Engineer: The surface our nanobody covers on this DUF2750 domain-containing protein from Alteromonadaceae combines acidic loops and strands with a helical patch bearing tryptophan and leucine.

The target is: MTNKNDVIAQSDPQSRYLFFMQSAVDHQEIWILNDSDGCVMFNTDDEDCVPVWPSQEHAQAWAVDEWQDCEAKSIELKVWLERWTRGLEGDELAVVVFPNIEQEGYVMDPEELDAALRKKMNKQQSR

The starting nanobody is: QVQLQESGGGLVQAGGSLRLSCAAAGRTSSTYRMGWFRQAPGKEREFVGTMRSSSGKTYYADSVKGRFIISRDNAKNTVYLQMNSLKPEDTAVYYCAARKFFYDEPEPDYYWGQGTQVTVSS

This is the structural model for those sequences.
């Protein structure tokens, strides 16, 4: 894989985080991997984490092995902020942002991610 | 689609023990949090306990803490509820539940088993 998306996916966690934040606000969406039964989750640092990605392609690349029957799904940023933050918090789930193939990435509390997204949106807002 | 099958319910004397099993069939994935609920006649369904999918950490309602133990066998995709020091007030239909982590709707989303009756006589 030598395309542009593979370059960012192989970058350091901070670069992936910044790319995710920009993409989420630009496109007003967050991508997860899921099936009809719910979103994908994995253990990072002894926490149950929901991985999130900036695009369909990045999320879909994870539909291998135990997740081969899952599909990338977009969540509208509005729905994320109104419902997913509180739902994840209530279920004591963390978020891992744009993990690499070794499942490494910034692990954030849902409230931390929520606040960061709102801050990013406010800086871009000219409406 | 996950399908949940409870077993192990029955009649037991107060102070006794019983072990419930919940097997998940169909699509078997670590994307669920398995848990136990119960419903006594004329009462609302209440939470009993749950186990995190990844870490296996358990959480219990205060009314059963110290008496009930949740465990799992990942190879069989089965979660157990060991109920010790049973009391008449533990009499209820016990439900296995799989928590779906999807928040587009305001209500929590679960798959439910059919339930198994536990009756504790004095």

How do they meet?

Analyst: All structures and binding changes here come from computation, not experiment. Numbering runs sequentially along each chain rather than by an antibody scheme. In the binder's CDR3, F101, F102 and Y103 cover target M41, W84, L88 and L93. Binder arginines R27, R52 and R99 pair with target D35, E92 and D91, respectively. This design is our first reference, the best so far, against which a mutant is judged.

Engineer: What happens with the binder replacements R33→E, Y59→W and Y103→D?

Analyst: The predicted effect is neutral, so the reference stays. E33 puts a negative charge near target D91, and W59 loses the hydrogen bond to target E92. The pose shifts, and D103 gives up much of tyrosine's helix packing but bonds to target N34 and forms a salt bridge with target K73, which may offset the losses.

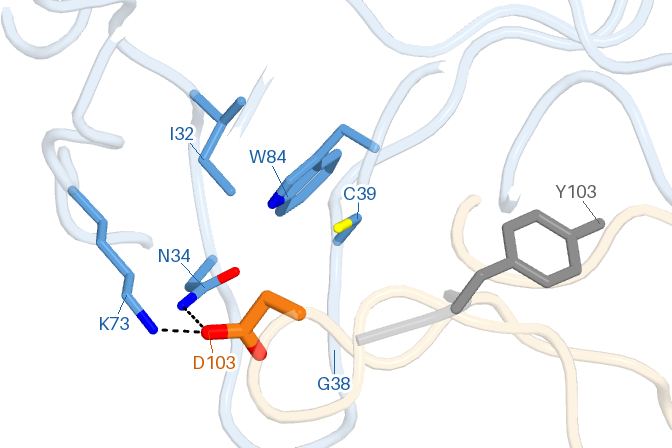
Y103→D near target N34, K73 and W84, with the old side chain gray, the new one orange and target residues blue. Only one of the repeated predictions is pictured each time, with dashes for its possible hydrogen bonds; only those that persist from model to model count as bonds in the text.

Engineer: What about R33→E, R52→F and R99→A?

Analyst: This mutant is computed to be strongly unfavorable, and has no reliable placement. The three arginines, one from each CDR, bond to target D91 and E92 in the reference. Stripping positive charge from around those acids probably costs binding, though no single replacement can be blamed.

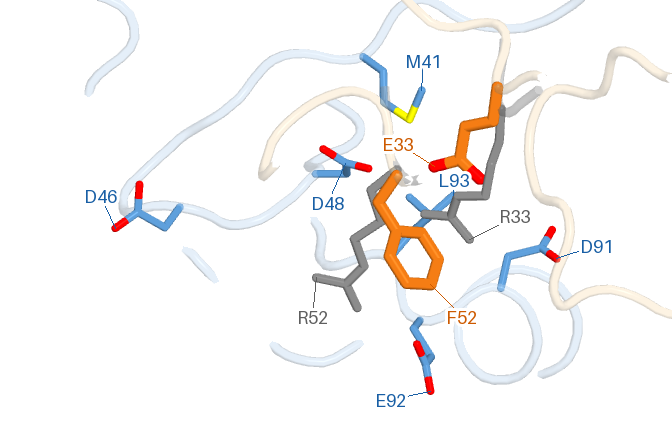
R52→F and R33→E beside target D48, D91 and E92.

Engineer: And T31→I with K100→G?

Analyst: The pair underperforms badly in silico. In the reference, T31 in CDR1 only grazes target C39 and M41, while K100 in CDR3 rests against target D37. The mutant's pose is uncertain, and those modest contacts don't explain so large a drop.

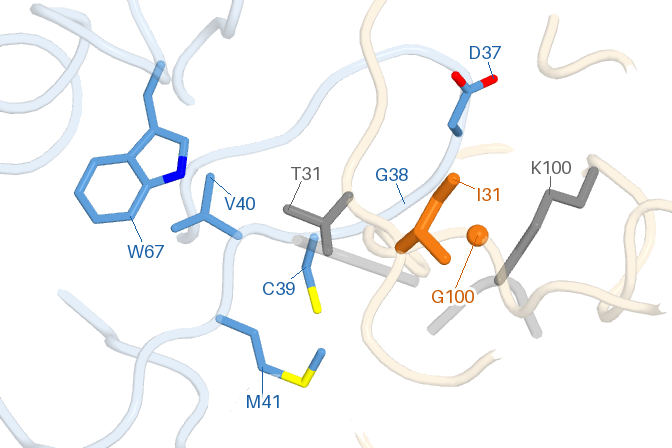
T31→I and K100→G near target D37, C39 and M41.

Engineer: How do S54→Y, E105→N and D109→N fare?

Analyst: The predicted effect is positive, and all three enter the reference. In CDR2, Y54 loses serine's side-chain hydrogen bond to target D48 but keeps the backbone one, lies along target M41, F42 and N43, and bonds to the M41 backbone. Binder S30 also gains a backbone bond there. Neither new CDR3 asparagine makes a lasting contact, so the gain may reflect broader packing, less negative charge near an acidic target, or both.

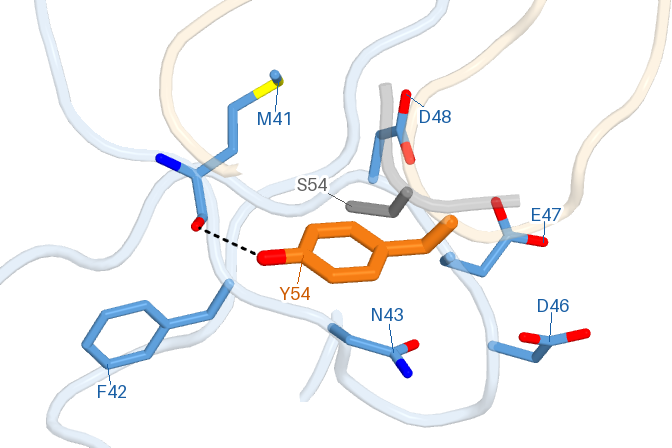
S54→Y alongside target M41, F42, N43 and D48.

Engineer: What do R33→H, Y59→N and Y103→L do?

Analyst: They are expected to hurt severely, and no dependable pose emerges. In the reference, R33 links target D48 and D91, Y59 merely brushes target E92, and Y103 covers the target helix while hydrogen-bonding to its D91. Histidine is mostly uncharged and leucine has no hydroxyl, so polar links may fail at both sites.

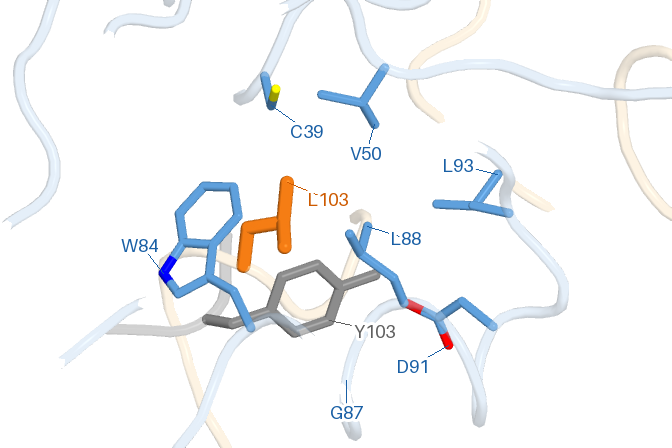
Y103→L among target W84, G87, L88 and D91.

Engineer: Suppose we take S30→D, R33→N and Y54→R.

Analyst: That is far inferior by the score, with no trustworthy geometry. S30 and Y54 both hold the backbone of target M41 in the reference. Disturbing them while adding an acid and removing R33's salt bridge to target D48 plausibly loosens CDR1 and CDR2 together.

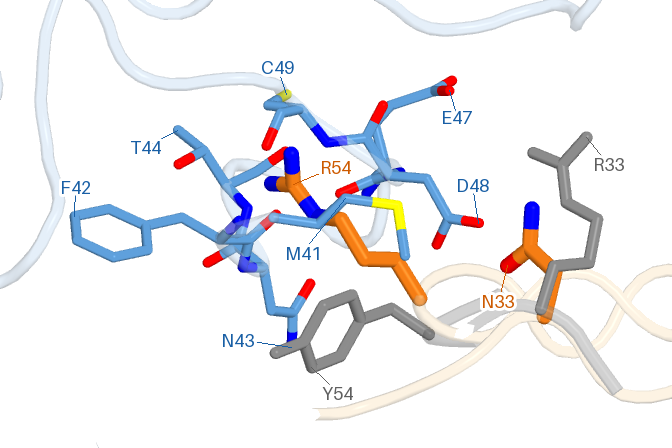
Y54→R and R33→N near target M41, N43 and D48.

Engineer: How about R27→E, S55→R and Y103→W?

Analyst: The predicted effect is strongly negative, and the binding mode is unresolved. R27 in CDR1 pairs with target D35 and D37, which would likely repel glutamate. Tryptophan may also be too bulky for Y103's place on the target helix. S55 has only glancing contact with target D46 and D48 to lose.

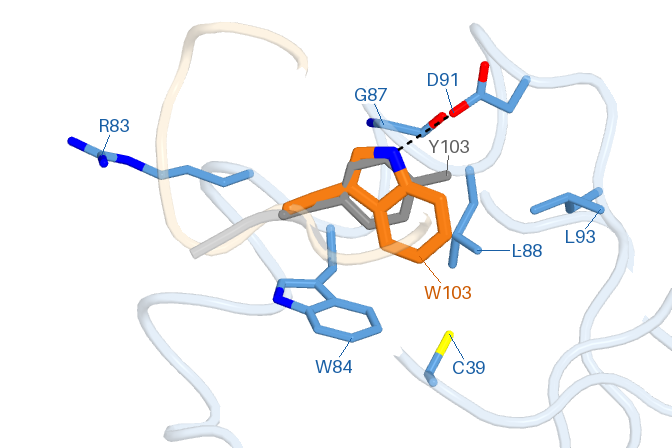
Y103→W beside target R83, W84, L88 and D91.

Engineer: And R27→Y, R33→P and Y59→K?

Analyst: This one underperforms in silico. Y27 loses the salt bridges to target D35 and D37, P33 loses the links to target D48 and D91, and K59 scarcely reaches target G90. Backbone bonds from binder S30, S53 and Y54 also disappear, suggesting that the damage spreads beyond the replaced side chains.

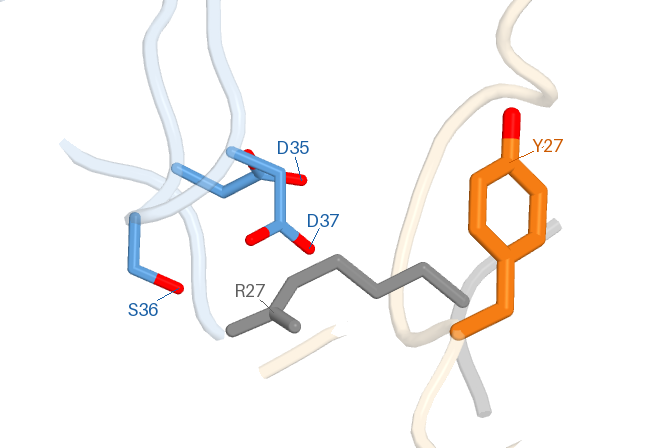
R27→Y near target D35, S36 and D37.

Engineer: What comes of Y54→K with S55→G?

Analyst: It is about level by the score, so the reference is unchanged. K54 retains only the packing against target N43, and G55 makes no stable contact. Elsewhere, binder V2 gains a backbone bond to target D37, and R27 a salt bridge to target D69. These, or the added positive charge, may compensate for the missing ring.

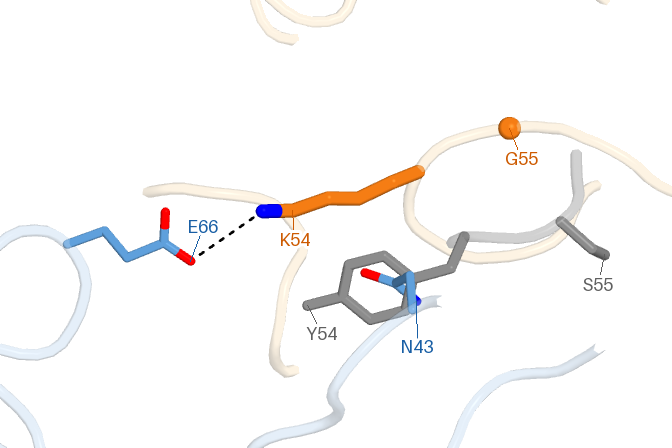
Y54→K and S55→G with target N43 and E66.

Engineer: What about S30→L, Y59→N and Y103→V?

Analyst: The combination is computed to be highly unfavorable, and cannot be placed with confidence. S30's bond to target M41 uses its backbone, and Y59 is peripheral. The likelier culprit is valine, too short to span target W84 through D91 as Y103 does and without a polar group to compensate, but its effect isn't isolated.

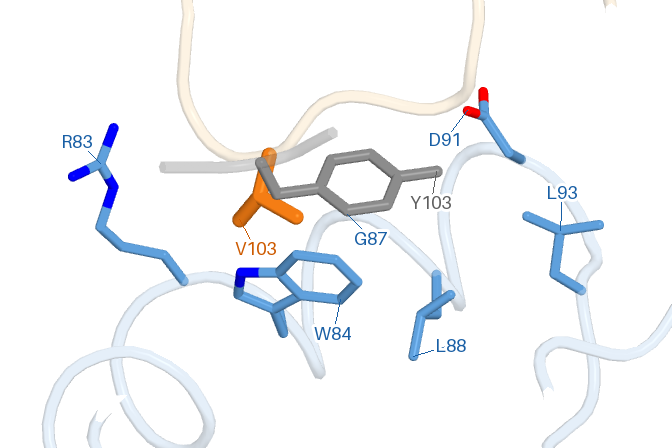
Y103→V among target W84, G87, L88 and D91.

Engineer: How does the binder take T28→I, R99→E and Y111→F?

Analyst: They are expected to hurt greatly, leaving no credible pose. T28 only skims target E66, but the CDR3 replacements remove specific chemistry. Glutamate reverses the charge that R99 offers target D91, and phenylalanine lacks the hydroxyl with which Y111 bonds to target D37. Charge repulsion is a plausible contributor.

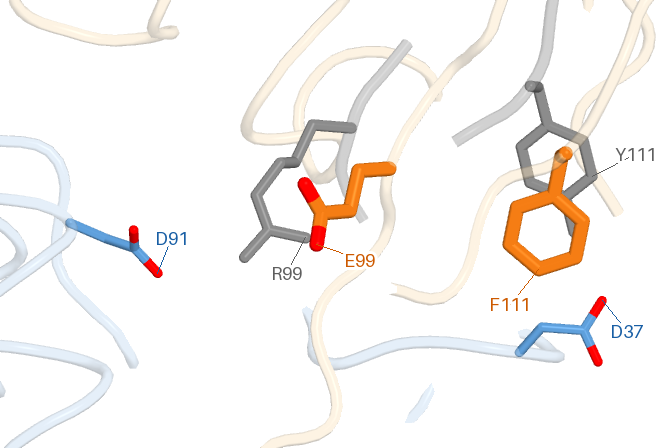
Y111→F and R99→E beside target D37 and D91.

Engineer: And S30→P, R52→T and K100→G?

Analyst: This mutant outperforms the reference in silico and takes its place. Locally, each replacement gives something up: P30 the backbone bond to target M41, T52 the salt bridge to target E92, and G100 most of the contact with target D37. However, binder V2 now packs and bonds at target D37, and S55 gains a backbone bond to target D48. Proline and glycine may let the loops settle differently. K100→G, part of an earlier loss, is evidently acceptable in this setting.

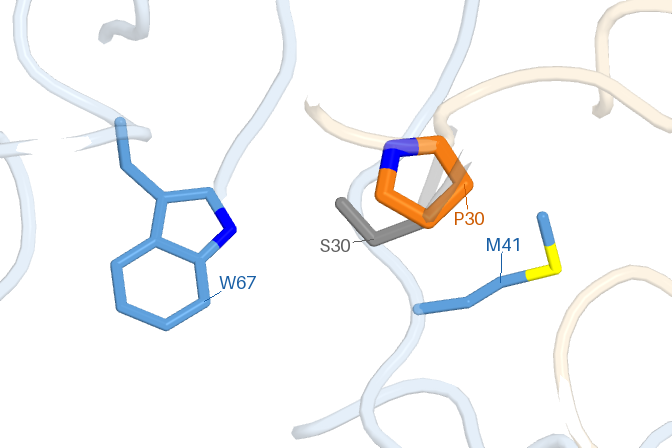
S30→P near target M41 and W67.

Engineer: What do Y54→T and F101→Y bring?

Analyst: Their predicted effect is negative. T54 keeps contact only with target N43, where tyrosine also reaches target M41, F42 and D48. Y101 preserves the backbone bond to target C39 and the packing against target M41 and L93, but no longer rests on target D91. Reduced coverage at either position could account for it.

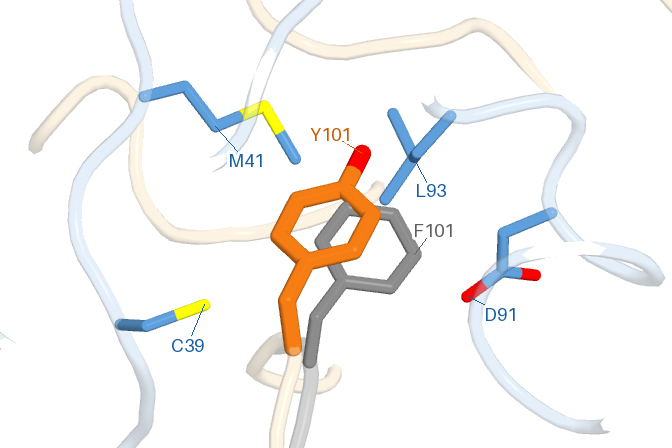
F101→Y among target C39, M41, D91 and L93.

Engineer: What if Y54→T comes with F101→P and D104→E?

Analyst: Then the mutant is far inferior by the score, and its placement is unreliable. Proline has neither F101's ring nor a backbone NH, so it could disrupt both the packing and the pairing with target C39. The longer E104 might also upset D104's links to target K73 and W84, on top of the lost Y54 ring.

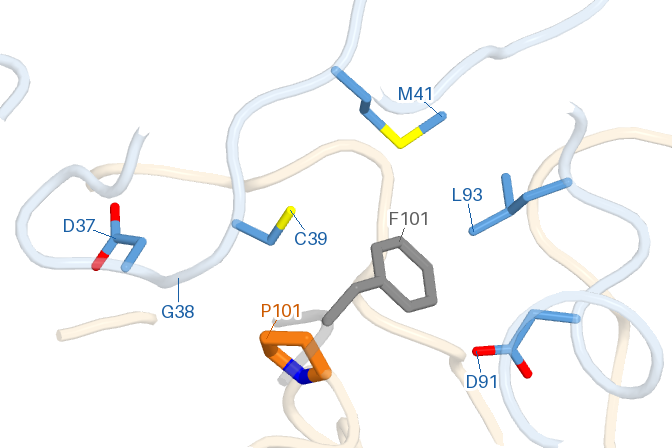
F101→P near target C39, M41 and L93.

Engineer: How about T52→H, Y103→L and D104→Y?

Analyst: These are computed to be very unfavorable, with no convincing pose. T52 hardly meets target D48, whereas Y103 and D104 together grip the target helix and its neighbor K73. Losing both the hydroxyl and the carboxylate, while moving the bulk one position along, probably spoils that fit.

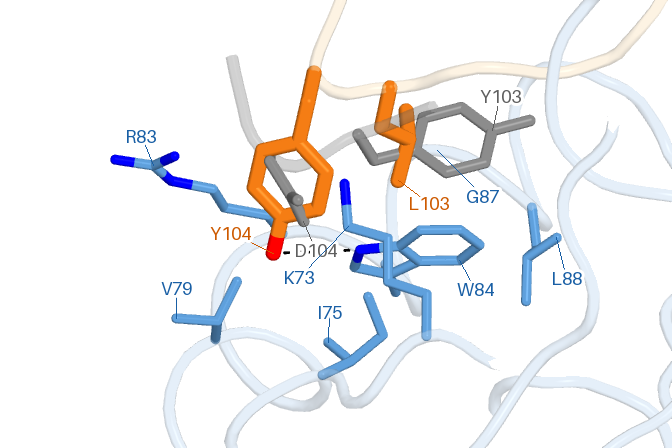
Y103→L and D104→Y beside target K73, R83, W84 and L88.

Engineer: And Y32→L with T52→V?

Analyst: They are expected to hurt. Both turn faint contacts into packing, L32 against target D37 and V52 against target D48, but nonpolar groups are poor partners for carboxylates. Binder V2 also loses its hold on target D37, and R33 its bond to the backbone of target D91. Those costs seem to outweigh new contacts elsewhere in CDR1.

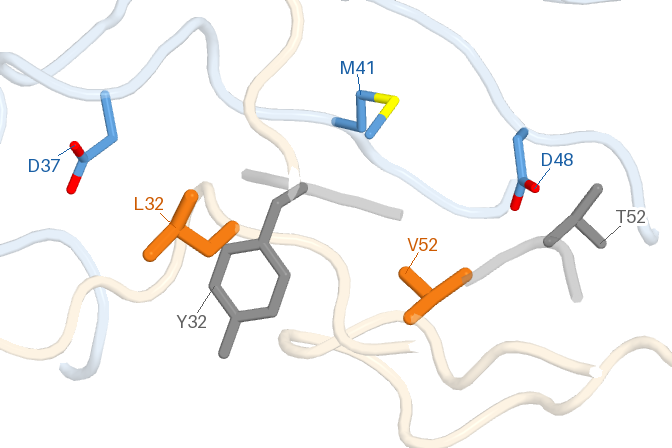
Y32→L and T52→V near target D37, M41 and D48.

Engineer: What happens with S53→N and P108→E?

Analyst: The mutant is superior by the score and becomes the reference. N53 in CDR2 makes the same backbone bond to target D48 as serine, and position 108 in CDR3 has no persistent target contact before or after. The contacts leave this gain unexplained.

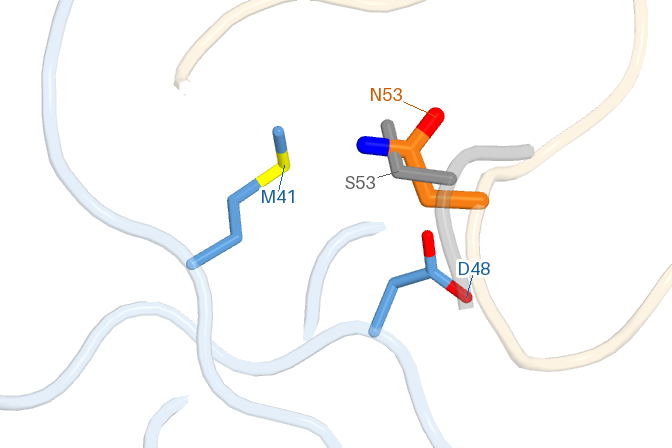
S53→N beside target M41 and D48.

Engineer: Which design comes out best overall?

Analyst: That one, which far outperforms the start in silico and has a confidently modelled interface. It carries S30→P, R52→T, S53→N, S54→Y, K100→G, E105→N, P108→E and D109→N.

Its sequence is: QVQLQESGGGLVQAGGSLRLSCAAAGRTSPTYRMGWFRQAPGKEREFVGTMTNYSGKTYYADSVKGRFIISRDNAKNTVYLQMNSLKPEDTAVYYCAARGFFYDNPEENYYWGQGTQVTVSS

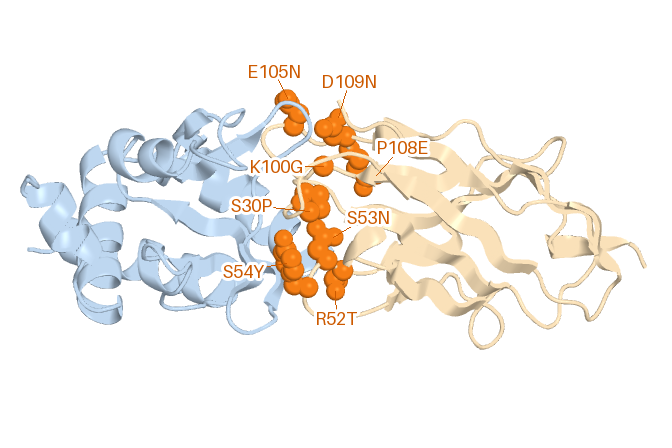
The whole final complex, with the target pale blue, the binder pale orange and side chains that differ from the start as orange spheres.

Engineer: So what does this target want from a binder?

Analyst: The predictions favor an aromatic CDR3 core. F101 covers target M41 and L93 and pairs with the backbone of target C39, F102 meets target K73 and W84, and Y103 spans the helix and bonds to target D91. Beside them, D104 hydrogen-bonds to target W84.

Around that core, they favor arginines facing acids: R27 at target D35 and D69, and R33 and R99 at target D91. In CDR2, they favor backbone bonds from positions 53 to 55 to target D48, with tyrosine at 54, although lysine there is tolerated alongside G55. V2, N109 and Y111 gather around target D37.

They argue against reversing those arginines' charges, putting proline at 101, or pressing aliphatic groups against target acids. Every mutant with leucine, valine or tryptophan at 103 fares much worse, while one with aspartate breaks even in a shifted pose. Charge appears to matter by location, since the best design drops R52 and K100 and adds E108. Because replacements always come in groups, each of these preferences remains an inference.